# A helical minibinder on thiamine-phosphate synthase

An aspartate stood out at this site on thiamine-phosphate synthase from Bacteria division TA06, its carboxylate set among valine, leucine and methionine side chains. A 70-residue minibinder was modelled against it. All structures and binding effects described here were a prediction model's presumably reasonable guesses, and none was measured.

Target: MKQRRSPDYSLYVITDRRLARGRPLEALVAQAIAGGATIVQLRDKESNDRILYEDARSLRKLTGERGIPLIINDRVDLALAVNADGVHLGQEDMPPDVARRLLGSGKILGLSTHSEDQARAAARASPDYIAIGPIYATTTKENALPPLGTEIIAGLRPELRVPIVAIGGIDKTNATLVGRAGADGIAVISAVMGADDVMAAASDLRAAFRQGKEEAR

Starting binder: MSKKEDEEFWAYLRKWLKKQLRRRLKDAPEAGLILMKALIKQVGMDRERKIDPEIPKLYREVEKRVKELE

Predicted complex (target, then binder):
Amino acid sequence: MKQRRSPDYSLYVITDRRLARGRPLEALVAQAIAGGATIVQLRDKESNDRILYEDARSLRKLTGERGIPLIINDRVDLALAVNADGVHLGQEDMPPDVARRLLGSGKILGLSTHSEDQARAAARASPDYIAIGPIYATTTKENALPPLGTEIIAGLRPELRVPIVAIGGIDKTNATLVGRAGADGIAVISAVMGADDVMAAASDLRAAFRQGKEEAR
Amino acid sequence: MSKKEDEEFWAYLRKWLKKQLRRRLKDAPEAGLILMKALIKQVGMDRERKIDPEIPKLYREVEKRVKELE
């Protein structure tokens, strides 16, 4: 079967063009990587396909040069077109088994989940990771669900072997608690992409998460 | 893979491809062509028994439209 090393999900930075506030997206991602991002997702719900493809190509080159995986949100076609490292899918997107057949065993497949039941079901689809959230209150996504709290991570951790990435309302003030709960990584959008100093924000978040992981030993 | 699972995969993929192609051609035809070509290459045109006849027609229409943009 496939023989791929598991990616490092410690600081999973997700792009958002509105939060970039006119700053070049590639520059912000470069700063995030320099600050300690371990994996990057291109997420853009607003741009047309030309802009999105150009951004995906640009980020693919940048992330490839830095040895950082690039994940494309939703768009399996885009991921194939730029030879991204993987795709992240939500509950309303392409079914995981269809996506896996298109992507093959060598690409990263991540799945969003919003409850214990969804997390268990997602794990059975053999993804490379699951995301669980929102952990804390957030306004980054339209129609945000009620926050789950870190207890769901602690409850799922001993039950599931798949990496668990926490998402939703995570910033430097609470990332330590998420690490303490046993998450394998934190995914952030506004806390990094919306920061004035993206590199420093990434560094602070990674340090806070690592502290929590160390405390839980 | 069972015959039923394979048929369900292709049924979903055909519906999804047609939806994505039409959407992309409206938004940015040139970029949509690039994205569609990559996906069709991955699926493999040599799997004719699993490919909806409409998909080759959409592909040829896409190619024709690209030539008109030249």

The aspartate was the target's D77. Binder helix 1 ran from the target's R101 across V98 and M94 to D77 and D49, while helix 2 covered R50, Y53, L78 and A81. Each mutant was compared with the template, the best design up to that point.

## The V98 patch and the face of helix 2

F9H with L39I likely disfavored complex formation. F9, in helix 1, had rested on the target's V98 and R101, and L39, in helix 2, against its D77. The mutant had no reliable placement. Either histidine's polarity or isoleucine's branching near the backbone could have been responsible.

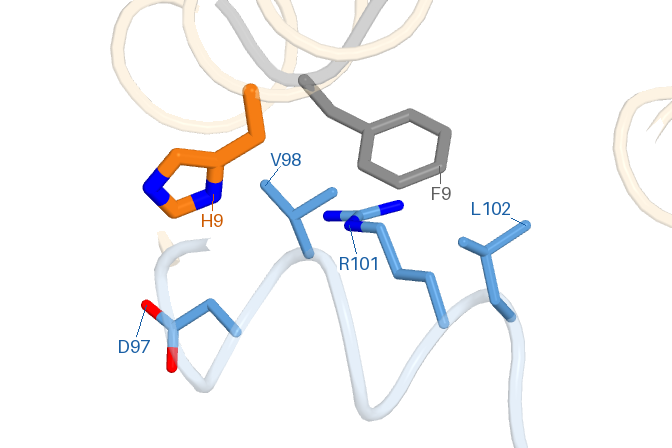
F9H beside target V98, R101 and L102, with the old side chain gray, the new one orange and target residues blue. The close-ups each come from a single predicted structure, whose polar contacts are dashed; the text goes by what most predictions agree on, which may be fewer bonds.

The best guess was that I34F, in helix 2, left binding about unchanged. Isoleucine had touched the target's Y53, whereas phenylalanine found no lasting partner, suggesting that this particular contact was dispensable. The template kept I34.

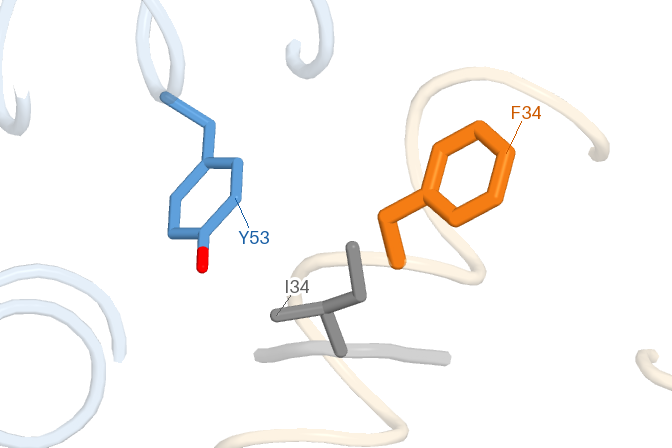
I34F near target Y53.

The predicted binding call for A38G was a loss. This helix 2 alanine had met the target's A81, and with glycine the binding position became uncertain. Removing the methyl group may have cost both a close fit and helix stability.

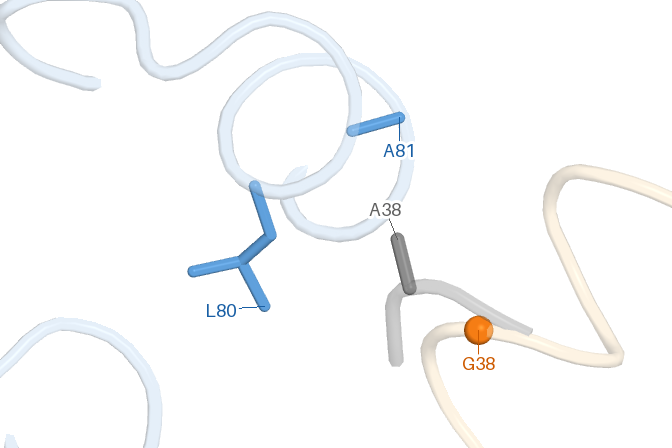
A38G near target L80 and A81.

## The charges around R75

Relative to the template, Q20K with R49Q made a far better predicted binder. Neither the binder's Q20, in helix 1, nor its R49, in helix 3, had held a steady target contact, and Q49 made none. K20 lay near the target's like-charged R75, while contact with target L102 passed from binder L13 to F9. These contacts did not explain the gain. The mutant became the template.

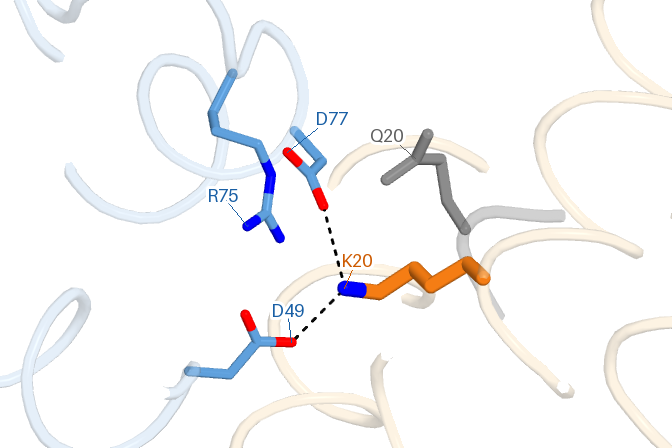
Q20K near target D49, R75 and D77.

The reversion K20Q likely disfavored complex formation strongly. Although it removed a positive charge from beside the target's R75, the binder lost its defined position. Since Q49 remained, this showed that the lysine mattered, perhaps because the nearby target carboxylates D49 and D77 outweighed the repulsion. K20 stayed.

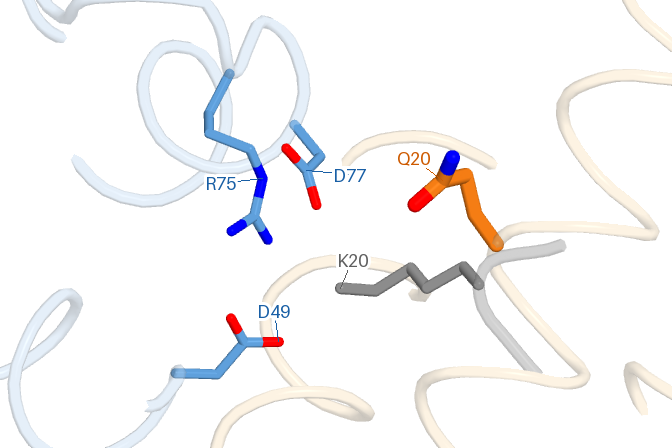
K20Q near target D49, R75 and D77.

## The nonpolar contacts and their rim

The expectation was that F9E greatly weakened binding. The ring had covered the target's V98, R101 and L102, and glutamate gave no dependable complex. Any attraction to R101 apparently could not repay the loss of nonpolar packing and the cost of burying a charge.

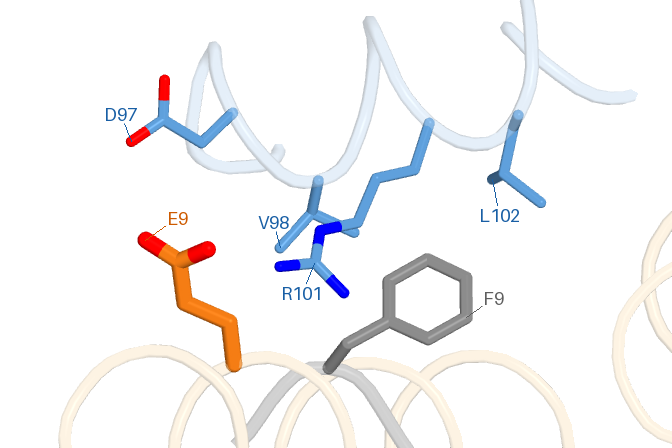
F9E beside target V98, R101 and L102.

For G32R with L35K, both in helix 2, the predicted call was a large loss. G32 had only grazed the target's D49, while L35 had nestled among its D49, Y53, D77 and L78. The model could not place the mutant with confidence. Crowding at position 32 or a buried charge at 35 may have overridden any attraction to the aspartates.

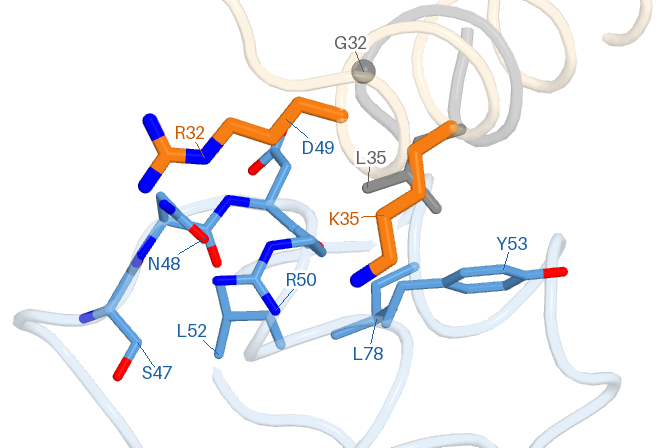
L35K and G32R, laid onto the earlier design's pose, near target D49, R50, Y53 and L78.

M1E with W16E made a much poorer predicted binder than the template. The terminal M1 had leaned on the target's R101, and W16, in helix 1, on its D77 and M94. Neither glutamate kept a stable contact, and the binder's loop residue A28 left target D49 and R50. Replacing a broad ring with an acid beside D77 was a plausible cause, though not an isolated one.

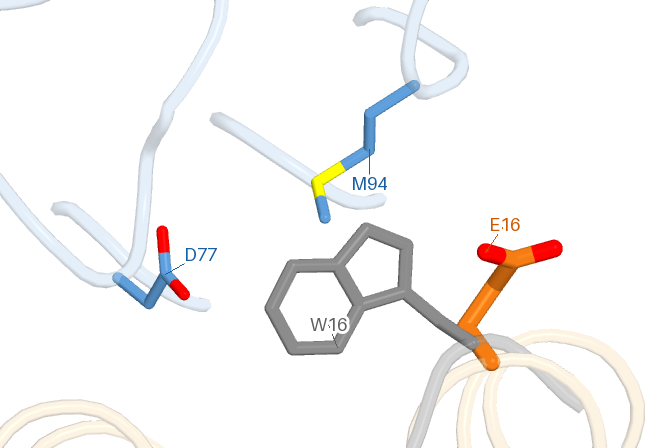
W16E beside target D77 and M94.

D6S with W16R, both in helix 1, likely worked strongly against complex formation. Serine gave up D6's salt bridge to the target's R101, arginine replaced the ring lying on its D77 and M94, and no trustworthy arrangement emerged. Both charges at position 16 had now fared badly, consistent with a need for tryptophan's surface, although each came with a second substitution.

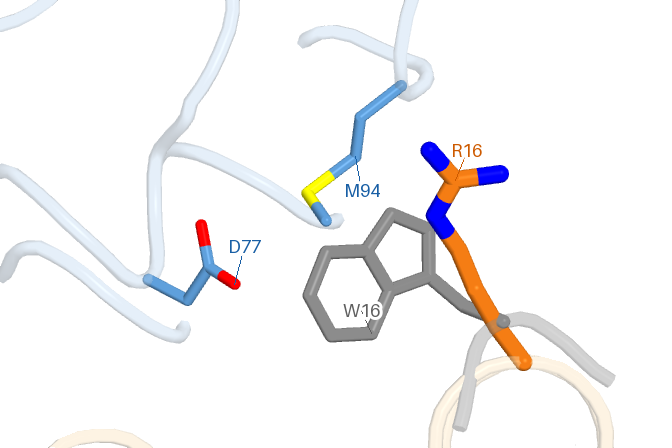
W16R beside target D77 and M94.

The best guess was that F9M with D27S weakened binding severely. F9 had spanned the target's V98, R101 and L102, whereas D27, at the end of helix 1, had merely brushed its N48. The mutant's placement was unresolved. Flexible methionine may have been a poor stand-in for a flat ring, but D27S could also have contributed.

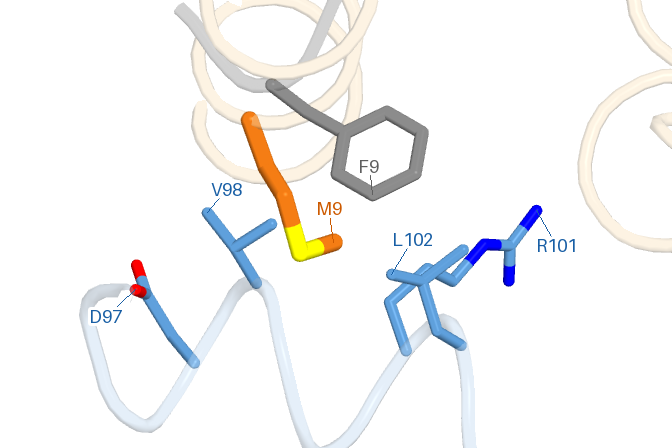
F9M beside target V98, R101 and L102.

The computed call for I34K was a large loss. Isoleucine had lain against the target's Y53, and with lysine the docking became doubtful. Since phenylalanine had been tolerated in the earlier template without that contact, nonpolar character probably mattered more than the contact itself.

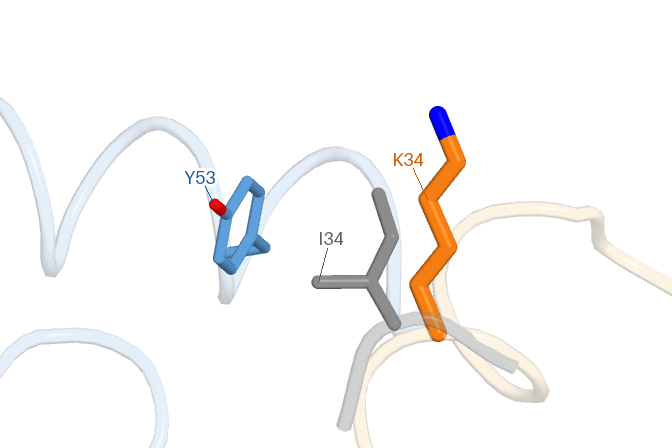
I34K near target Y53.

Compared with the template, G32H gave a far poorer predicted binder. Glycine had just reached the target's D49, and histidine left no convincing bound position. Together with the G32R mutant, this suggested little room for a large side chain here.

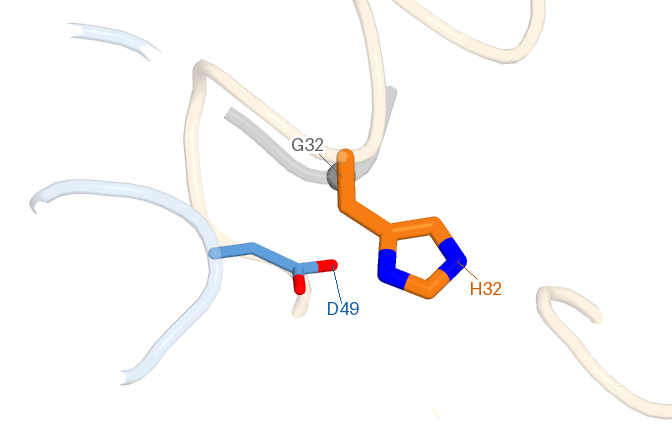
G32H near target D49.

F9K with A28N likely hindered complex formation greatly. The substitutions replaced the ring on the target's V98, R101 and L102, and the small loop residue against its N48, D49 and R50. The model settled on no clear complex. Lysine may have been repelled by R101, or asparagine may have crowded the loop. Every mutant lacking F9 had fared worse, and the template remained unchanged.

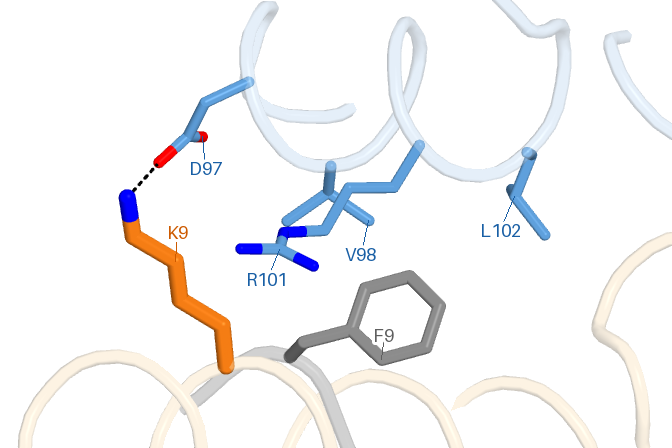
F9K beside target V98, R101 and L102.

## D77 and the length of helix 1

The expectation was that R24Y, in helix 1, greatly strengthened binding. Arginine had formed a salt bridge with the target's D49 but sat close to its R75. Tyrosine lay against D49 and D77 and hydrogen-bonded to both R75 and D77. Its neutral hydroxyl, able to donate and accept, probably suited this mixed-charge patch better.

The binder also shifted. Its L13 reached target L102 and its W16 added V76 and L102, while its A31 left D49 and R50 and its I34 left Y53. This mutant became the template.

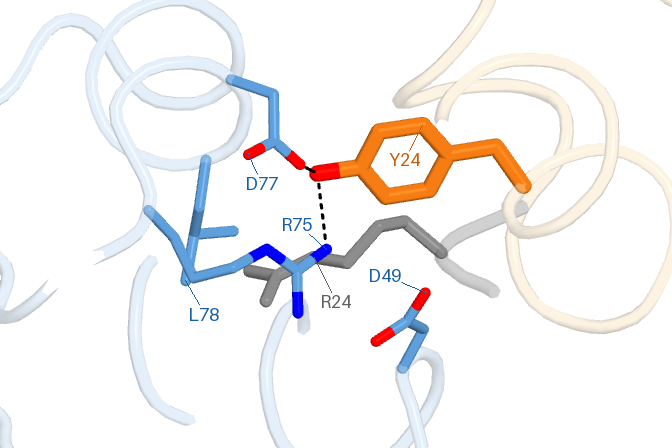
R24Y among target D49, R75, D77 and L78, with the old binder laid onto the new pose.

For L13Q with E30Q, the predicted binding call was a large loss. L13, in helix 1, had touched the target's L102, and E30, in helix 2, had paired with its R50 and rested on Y53. The mutant could not be positioned reliably. Neutralizing the salt bridge or setting an amide against leucine could each have done the harm.

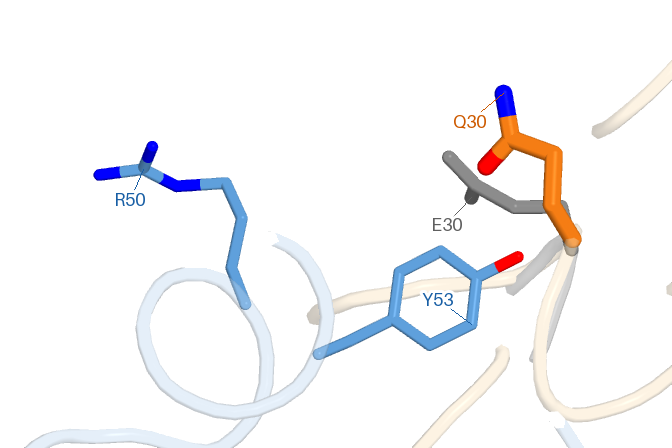
E30Q beside target R50 and Y53.

Relative to the template, L13A with I51K made a better predicted binder. Alanine scarcely reached the target's L102, and binder position 51, in helix 3, had no persistent target contact before or after. The binder's L39 gained target L80 and its V43 gained R101, while its Q42 left L102. A smaller residue at 13 may have let helix 2 settle differently, but the two effects were not separated. Both substitutions were carried forward.

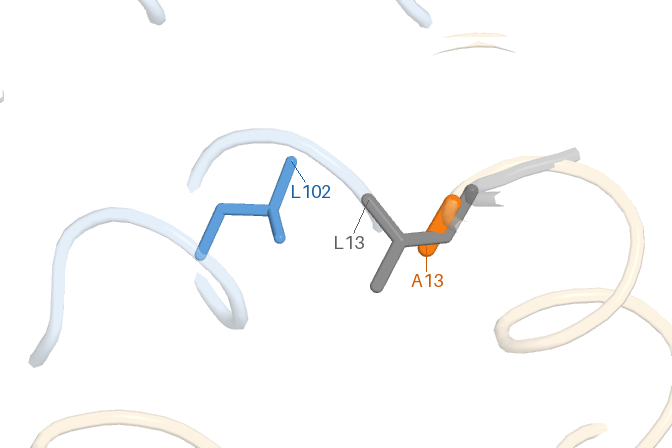
L13A near target L102.

Y12F with K20R, both in helix 1, likely left complex formation essentially unaffected. Phenylalanine retained tyrosine's contacts with the target's M94, P95 and V98, suggesting that the hydroxyl added little. K20 had by now formed a salt bridge with target D77. Arginine stayed against D77 and near R75 without that bridge, and binder D27 came near the like-charged target D49. Neither substitution was kept.

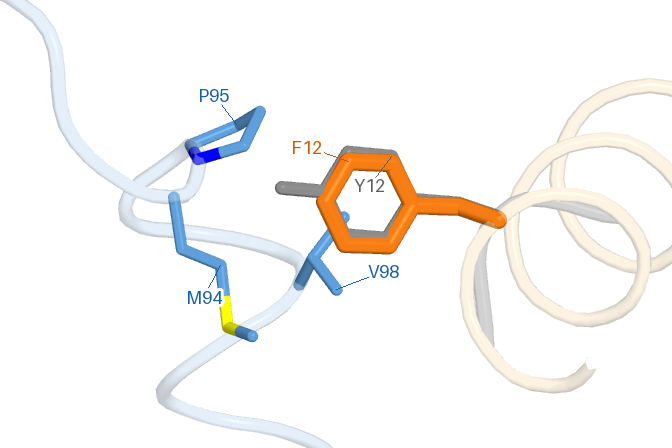
Y12F beside target M94, P95 and V98.

## The whole interface

The best design carried L13A, Q20K, R24Y, R49Q and I51K. It had a confidently modelled interface and was predicted to bind far better than the starting binder.

Final binder: MSKKEDEEFWAYARKWLKKKLRRYLKDAPEAGLILMKALIKQVGMDREQKKDPEIPKLYREVEKRVKELE

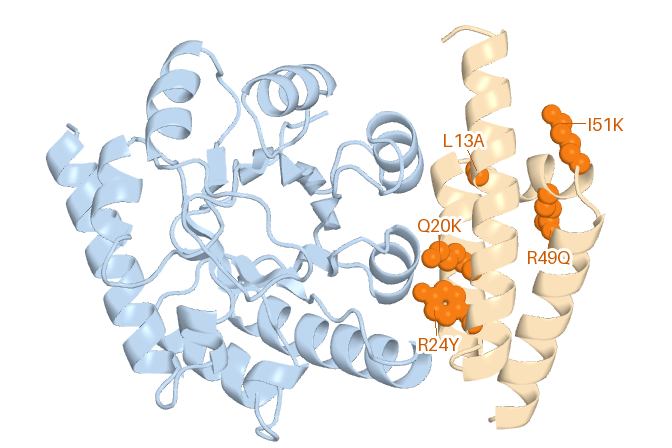
The final complex, with the target pale blue, the binder pale orange and side chains differing from the start as orange spheres.

The predictions favored aromatic binder residues along the target's nonpolar strip: F9 on V98, R101 and L102, tyrosine or phenylalanine at 12 on M94, P95 and V98, and W16 across V76, D77, M94 and L102. Around the target's D49, R75 and D77, they favored a hydrogen-bonding tyrosine at binder position 24 and a positive residue, lysine or apparently arginine, at 20.

At the edges, the favored design kept D6 and E30 paired with the target's R101 and R50, although neither was tested alone. It had small residues at 13, 28 and 32, alanine rather than glycine at 38, and nonpolar side chains at 34 and 35. The predictions argued against charge at 9 or 34, bulk at 32 and glutamine at 20. Less directly, they also argued against trading W16 or L35 for a charged residue, even one complementary to D77.